The target is a superoxide dismutase family protein from an Oscillospiraceae bacterium.

Target sequence: MFVNMTKYAFMEQERAVLYADMNSTDGSGGINGGVFVFNLPEGLYFALELSGLPENSVLPFHVHEGTFCKKAGEKALILPDVSSDSRGNASMQFFIDNAPLWEISGKVIMLHESADGKEPEIACGVLTRIL

Starting nanobody, numbered sequentially along its chain: QVQLQESGGGLVQAGGSLRLSCAASGRHLFIFLTGWYRQAPGKERELVATIDMFDDTYYADSVRGRFTIARDNAKNTVYLQMNSLNPEDTAVYYCNAEALSFRSGRREDYWGQGTQVTVSS

Here is the predicted structure of the unmutated complex.
């Protein structure tokens, strides 16, 4: 692309973006979508779109220690719950100001169900820098 | 993919005003930057104004103070209010959107068909 890119300085290396390709933890391909994290001076802005979720559900959402979905560690950051609609879709945007980007970059981001006091993992991705 | 629908162009007398609209829609895309470019006959396409998803704006020096860009999230529409128009503003105005795909994480670039603005003296 041969465009004058000076207008995009706010979207380049000084405002890094992470992306997580979210997939079912069971290999089924039933859950998929993406999460973007924008690094802003005031904090982190999240935007996500997910499909194939349990319908009409409120789902715990966390960053975990670790760099691989199969070897996720302890919770590193608790995020707002993801709410799914009657078709099993979620589209959400939210802002947090209690963690810098470097504390989550390269780490696992995990969606859970809430069942009987447990939080079984249902979808996962790795937050990878794309910009 | 993304559908960018421009409207609001036309013929206006010098000193007049015009408002361009760009309605954007698309599945599985996060649109993070929208803007307007213009191209007069025999000239290269030039950036006019942009607005990002955080309401940060940019204006070319030639339009600063006369043009205002704004976003209406309820209508998924970006507007370019053009005041104090002069004949040098005559051009085809193009809406541009930059998006990130939730499905692939890739950056994608989309353009409208263009709308003619003609400023008569």
């Amino acid at each position: 692309m041969f465009v004058n890119m000076t207008k995009y300085a706010f979207m380049e290396q000084e405002r890094a973006v992470l992306y997580a390709d979210m997939n079912s933890t069971d290999g089924s391909g039933g859950i998929n979508g993406g999460v973007f994290v924008f690094n802003l001076p005031e904090g982190l802005y999240f935007a996500l779109e997910l499909s194939g979720l349990p319908e009409n559900s409120v789902l715990p959402f966390h960053v975990h220690e670790g760099t691989f979905c199969k070897k996720a560690g302890e919770k590193a950051l608790i995020l707002p719950d993801v709410s799914s609609d009657s078709r099993g879709n979620a589209s959400m945007q939210f802002f947090i100001d209690n963690a810098p980007l470097w504390e989550i970059s390269g780490k696992v981001i995990m969606l859970h169900e809430s069942a009987d006091g447990k939080e079984p993992e249902i979808a996962c991705g790795v937050l990878t820098r794309i910009l | 993919q993304v559908q960018l629908q421009e409207s609001g162009g036309g013929l206006v007398q010098a000193g007049g005003s015009l408002r361009l609209s760009c309605a954007a829609s698309g599945r599985h895309l996060f649109i993070f930057l929208t803007g307007w470019y213009r191209q007069a006959p025999g000239k290269e396409r030039e950036l006019v104004a942009t607005i990002d998803m955080f309401d940060d704006t940019y204006y070319a020096d030639s339009v600063r103070g006369r043009f205002t860009i704004a976003r209406d999230n309820a209508k998924n529409t970006v507007y370019l209010q053009m005041n104090s128009l002069n004949p040098e503003d005559t051009a085809v105005y193009y809406c541009n959107a930059e998006a990130l795909s939730f499905r692939s994480g890739r950056r994608e670039d989309y353009w409208g068909q263009g709308t003619q603005v003609t400023v008569s003296s």

Every structure and outcome here comes from computer prediction, with nothing measured in an experiment.

## Candidate 1: F102Y

Q: The template, meaning the best design so far, is at first the starting nanobody. Its F102, in CDR3, packs against target G34, F36, A47, L48 and E49, and makes backbone hydrogen bonds to Y19 and G34. What does F102Y do?

A: Computed binding drops sharply, and the template stays. The candidate has no reliable predicted placement on the target. Tyrosine adds only a hydroxyl, so the ring probably occupies a snug site with no room or partner for a polar tip.

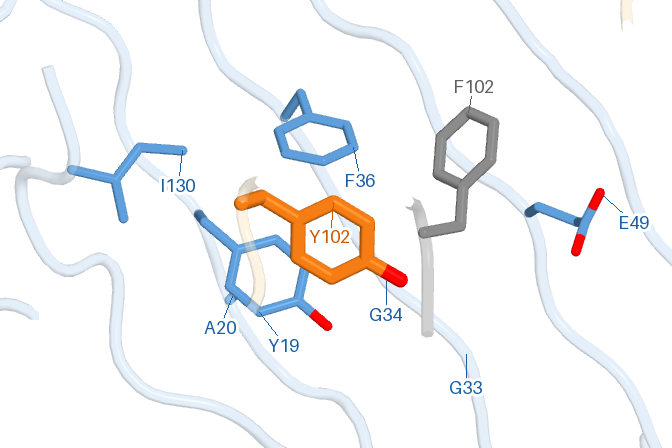
F102Y laid onto the template's pose near target Y19, G34, F36 and E49, with the old side chain gray, the new one orange and target residues blue. Each close-up shows one of several predicted models, with close polar atoms joined by dashes; the text counts only contacts that most of the models share.

## Candidate 2: F30T and G105T

Q: Binder F30, in CDR1, rests on target F38 and A47, while G105, in CDR3, grazes Y19, F36 and I130. What if both become threonine?

A: The pair is expected to hurt badly and is dropped. The prediction settles on no clear arrangement. Threonine offers less hydrophobic surface than phenylalanine, yet takes more room and allows less backbone freedom than glycine, so either substitution could be responsible.

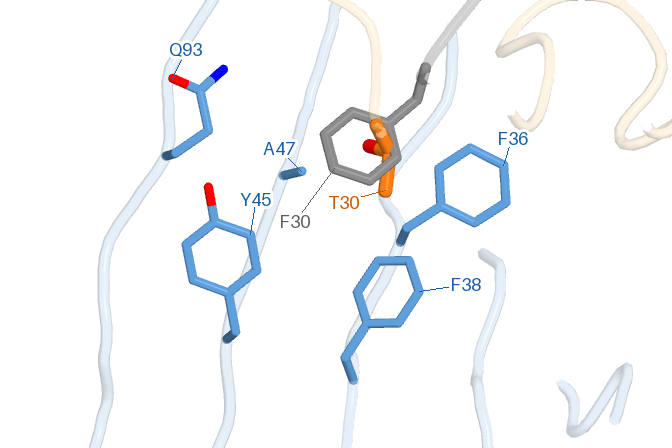
F30T beside target F36, F38, Y45, A47 and Q93.

## Candidate 3: L100R

Q: In CDR3, binder L100 lies against the target's F36 and F38. How does L100R fare?

A: Computed binding goes far down, so leucine stays. The complex is too uncertain to assign new contacts. A likely reason is that arginine brings a charge onto an aromatic patch, where shedding its water is costly.

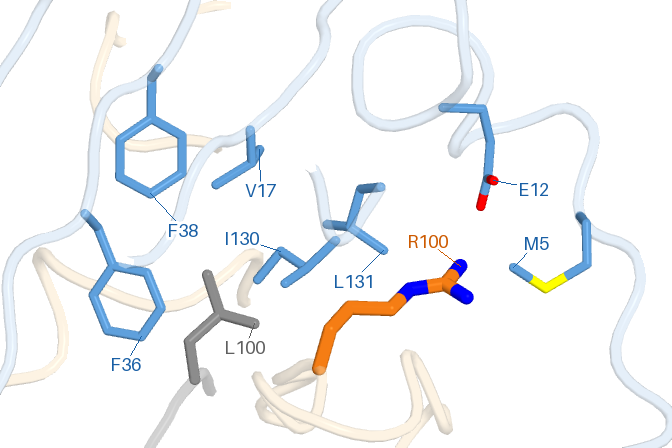
L100R laid onto the template's pose near target V17, F36, F38 and I130.

## Candidate 4: F32I

Q: Binder F32, in CDR1, touches target M11. What follows from the smaller, branched side chain of F32I?

A: The substitution is expected to help, and this candidate becomes the template. I32 keeps M11 and also reaches target F38. Elsewhere, binder F30 picks up target Q93 and binder M53 picks up Y45, while binder D56 loses its salt bridge to R15. The compact side chain may let the neighboring loops settle closer to the target's aromatic face.

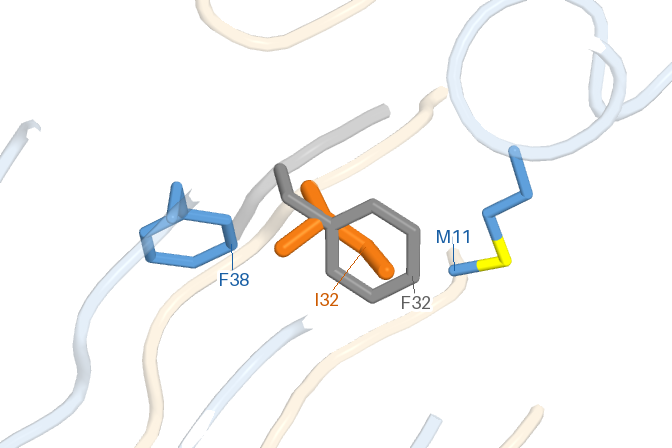
F32I with target M11 and F38.

## Candidate 5: F54R and S104Y

Q: Binder F54, in CDR2, packs against target F10, L40 and Y45, and S104, in CDR3, makes a backbone hydrogen bond to Y19. What happens with F54R and S104Y together?

A: Computed binding goes down, and neither is kept. R54 retains L40 and forms a salt bridge with target E42, but gives up F10 and Y45 and sits near the like charge of target R15. Y104 only brushes Y19, without the hydrogen bond. The salt bridge apparently cannot repay these losses, though the blame cannot be divided between the substitutions.

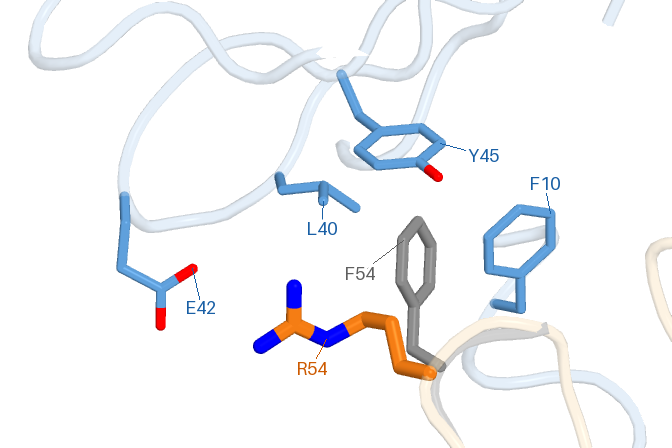
F54R among target F10, L40, E42 and Y45.

## Candidate 6: L100Y

Q: Binder L100 still sits on target F36 and F38. What does L100Y do there?

A: Computed binding holds about level, and the template is unchanged. Y100 keeps both phenylalanines and adds target I130, but binder Y37 loses its hydrogen bond to K7 and binder M53 leaves Y45. Gains and losses may cancel. Compared with arginine, this suggests that the site accepts extra bulk if it is uncharged and largely hydrophobic.

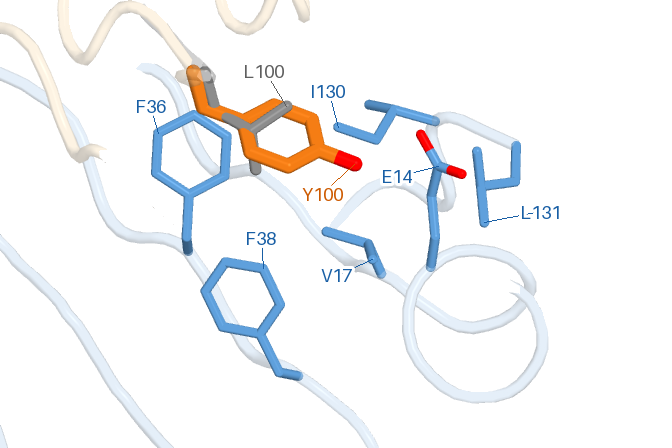
L100Y near target V17, F36, F38 and I130.

## Candidate 7: D109L

Q: Binder D109, in CDR3, has no consistent contact with the target. What comes of D109L?

A: It is expected to make little difference and is set aside. L109 finds target F2, but the nanobody shifts position and its framework residue Y37 loses the hydrogen bond to target K7. The new hydrophobic contact seems to be a trade with no net benefit.

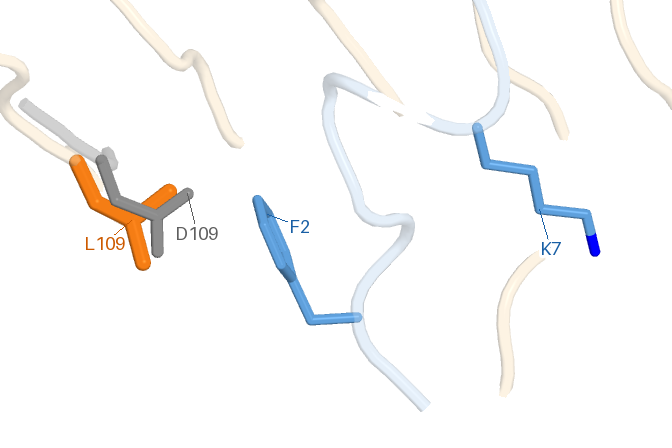
D109L with target F2 and K7.

## Candidate 8: F30N and F54Y

Q: Binder F30 now touches target F38, A47 and Q93, while F54 touches F10, L40 and Y45. What is the effect of F30N with F54Y?

A: Computed binding falls steeply, so both phenylalanines remain. N30 merely skims target F36, and Y54 lies against R15 and L40, away from F10 and Y45. Binder D56 regains its salt bridge to R15, but binder H28 stops packing on E49 and binder M53 on Y45. Poorer packing across both CDR1 and CDR2 is the likely cause, with neither substitution singled out.

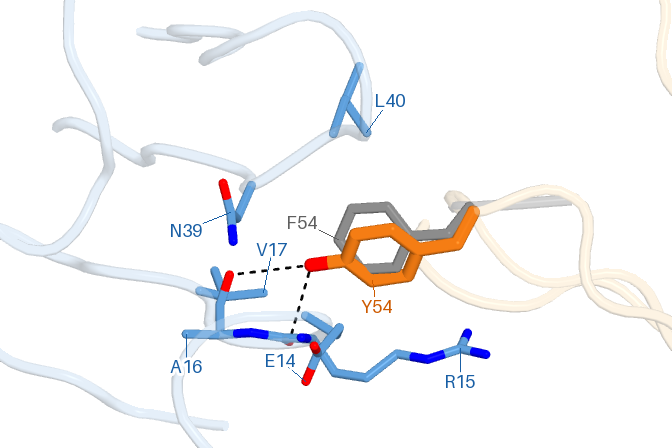
F54Y near target R15, V17 and L40, with the template laid onto the candidate's pose.

## Candidate 9: D56N and E108F

Q: Neither binder D56, in CDR2, nor E108, in CDR3, holds a lasting contact with the target. What do D56N and E108F do together?

A: Computed binding goes up, and both enter the template. N56 packs against target A9, while F108 still has no regular partner. Removing two negative charges may suit a target that is acidic overall, but the contacts explain little, and neither substitution can claim the gain alone.

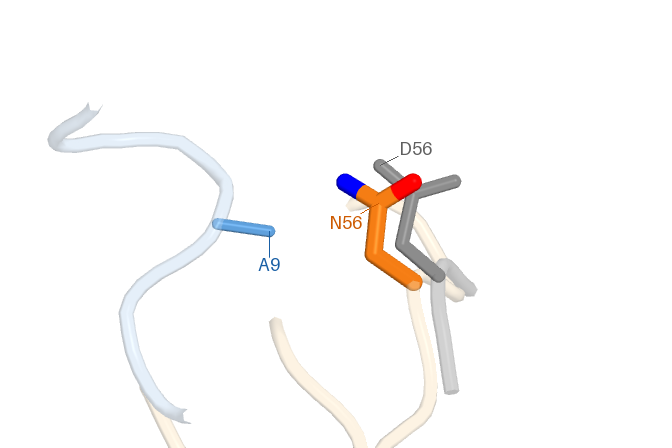
D56N beside target A9.

## Candidate 10: F30E and L33D

Q: In CDR1, binder F30 rests on target F38, A47 and Q93, and L33 on K7 and Y8. What if F30E and L33D make both acidic?

A: Computed binding barely moves, and the template stays. E30 packs against target F36 instead, and D33 forms a salt bridge with K7. Binder D52 and F54 lose target F10, and binder N56 loses A9. The salt bridge may offset the lost packing. At least in this pairing, position 30 can do without a hydrophobic residue.

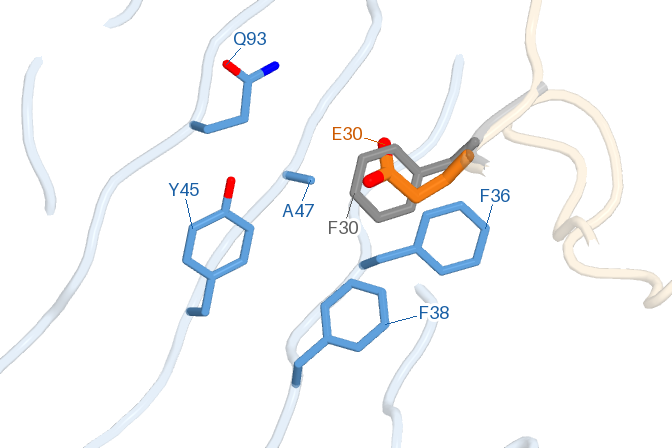
F30E near target F36, F38, A47 and Q93.

## Candidate 11: M53I and Y58N

Q: In CDR2, binder M53 contacts target F38 and Y45, and Y58 just reaches T6. How do M53I and Y58N fare?

A: The pair is expected to be roughly neutral and is not carried forward. I53 holds F38 but not Y45, and N58 has no persistent contact. The contacts given up appear to matter little while a hydrophobic side chain still covers F38.

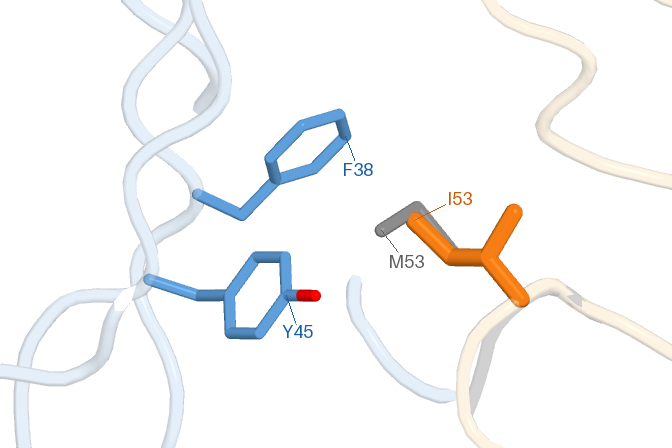
M53I with target F38 and Y45.

## Candidate 12: F102L and G105D

Q: Binder F102 has backbone hydrogen bonds to target Y19 and G34 and packs against G34, F36 and A47 through E49. Binder G105 lightly touches Y19, F36 and I130. What results from F102L with G105D?

A: This is expected to hurt severely, and both are discarded. No dependable docking emerges. Leucine may fill the flat ring's site poorly, or aspartate may disturb the loop; this candidate cannot tell us which.

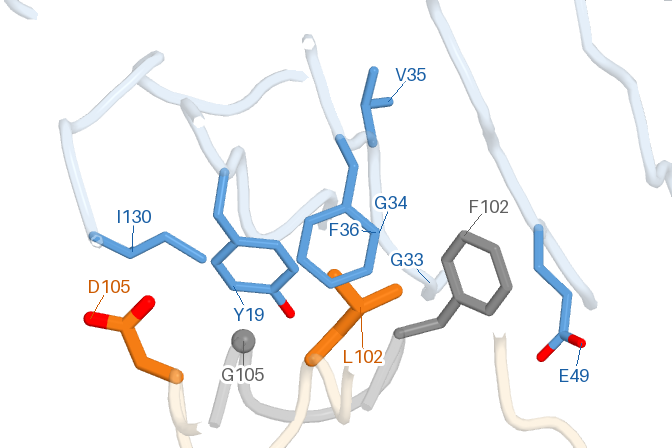
F102L and G105D laid onto the template's pose near target Y19, G34, F36, E49 and I130.

## Candidate 13: G105D

Q: Now leave binder F102 in place. What does G105D do alone, where glycine grazes target Y19, F36 and I130?

A: Computed binding goes down by a large margin, so glycine stays. D105 packs against target Y19 and binder R107 reaches L131, but binder H28 loses its hydrogen bond and packing with E49, and binder E98 stops packing on Y8. A side chain here may push the loop out of place and strain distant contacts. G105D could thus account for the previous result, leaving the effect of F102L unknown.

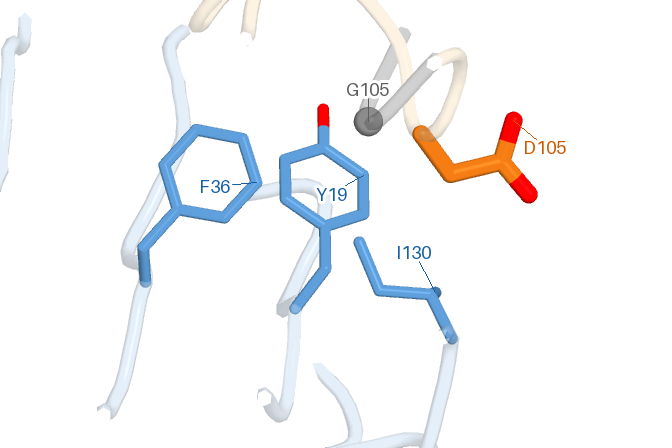
G105D with target Y19, F36 and I130.

## Candidate 14: F30L and R107L

Q: Binder F30 contacts target F38, A47 and Q93, and R107, in CDR3, has only a faint contact with Y8. What if both become leucine?

A: The pair is expected to help and joins the template. L30 keeps F38 and A47 and exchanges Q93 for F36, while L107 touches Y8 as lightly as arginine did. Leucine may nestle better between the target's two phenylalanines, though R107L could also contribute.

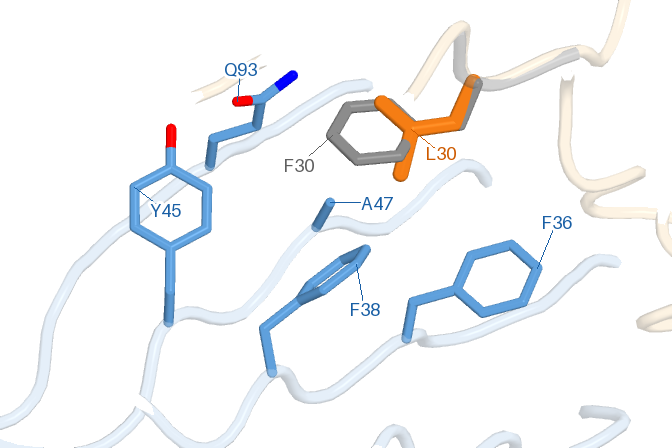
F30L among target F36, F38, A47 and Q93.

## Candidate 15: F102N and G105M

Q: Binder F102 still lies against target G34, F36 and A47 through E49, with its backbone bonded to Y19 and G34. Binder G105 still skims Y19, F36 and I130. What about F102N with G105M?

A: Computed binding plunges, and the template stands. The nanobody's position on the target becomes uncertain. Asparagine removes a broad hydrophobic ring and methionine adds bulk where there was no side chain, so either could unseat CDR3.

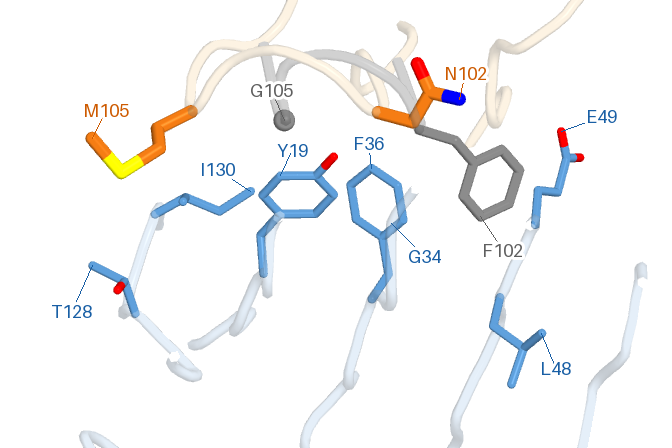
F102N and G105M near target Y19, G34, F36, E49 and I130.

## Candidate 16: L30I and S101M

Q: Binder L30 packs against target F36, F38 and A47, and S101, in CDR3, brushes Y19 and F36. What do L30I and S101M do?

A: Computed binding is essentially unchanged, and neither is adopted. I30 retains only F36, and M101 makes the same light contacts as serine. Binder E98 no longer packs on target Y8, nor binder F102 on G34. The contacts do not explain why these losses cost so little.

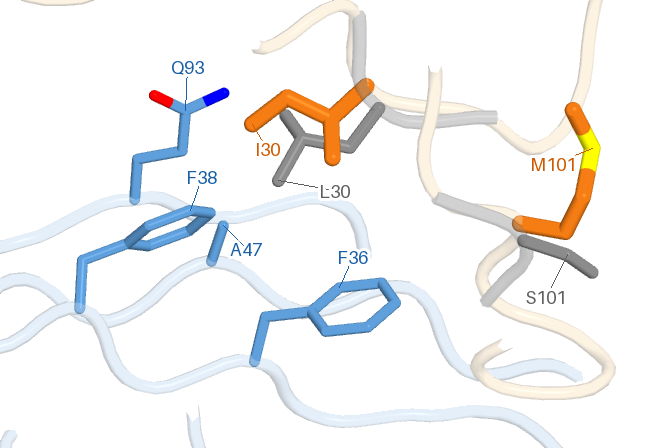
L30I and S101M with target F36, F38, A47 and Q93.

## What this target wants

The best design is candidate 14, which carries F30L, F32I, D56N, R107L and E108F. Its predicted binding is far better than the starting nanobody's, and its interface is modelled with confidence.

Final sequence: QVQLQESGGGLVQAGGSLRLSCAASGRHLLIILTGWYRQAPGKERELVATIDMFDNTYYADSVRGRFTIARDNAKNTVYLQMNSLNPEDTAVYYCNAEALSFRSGRLFDYWGQGTQVTVSS

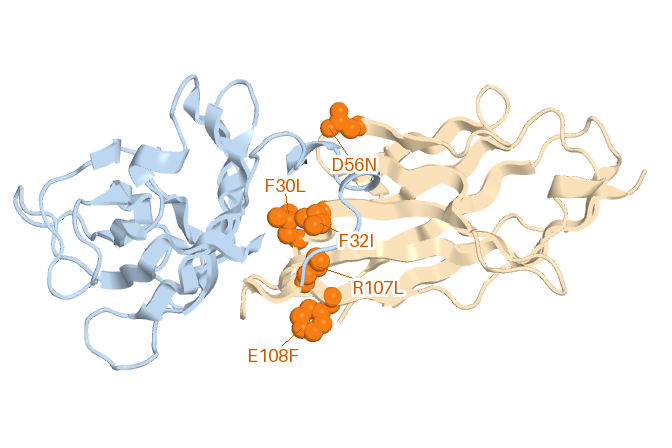
The whole final complex, with the target pale blue, the binder pale orange and the side chains that differ from the start as orange spheres.

The predictions favor hydrophobic cover for the target's strands around F36 and F38, supplied by binder L30, I32, M53 and L100. Isoleucine is preferred to phenylalanine at 32, position 100 accepts leucine or tyrosine, and position 30 is fairly tolerant. Binder F54 extends the cover to target F10, L40 and Y45, and both candidates that replace it, each with a second substitution, score lower.

In CDR3, the predictions favor phenylalanine at 102 and glycine at 105, with the backbone of binder F102 bonded to target Y19 and G34, and that of S104 to Y19. Around this core, binder H28 hydrogen-bonds to target E49, binder L33 packs on K7 and Y8, and binder E98 makes a salt bridge to K7 and a hydrogen bond to Y8. Uncharged residues at binder 56, 107 and 108 are favored, though only as parts of paired substitutions.

The clearest things to avoid, by these predictions, are tyrosine at binder position 102, arginine at 100 and aspartate at 105. Other side chains at 105 are suspect too, and no candidate that trades hydrophobic packing for a new salt bridge improves computed binding.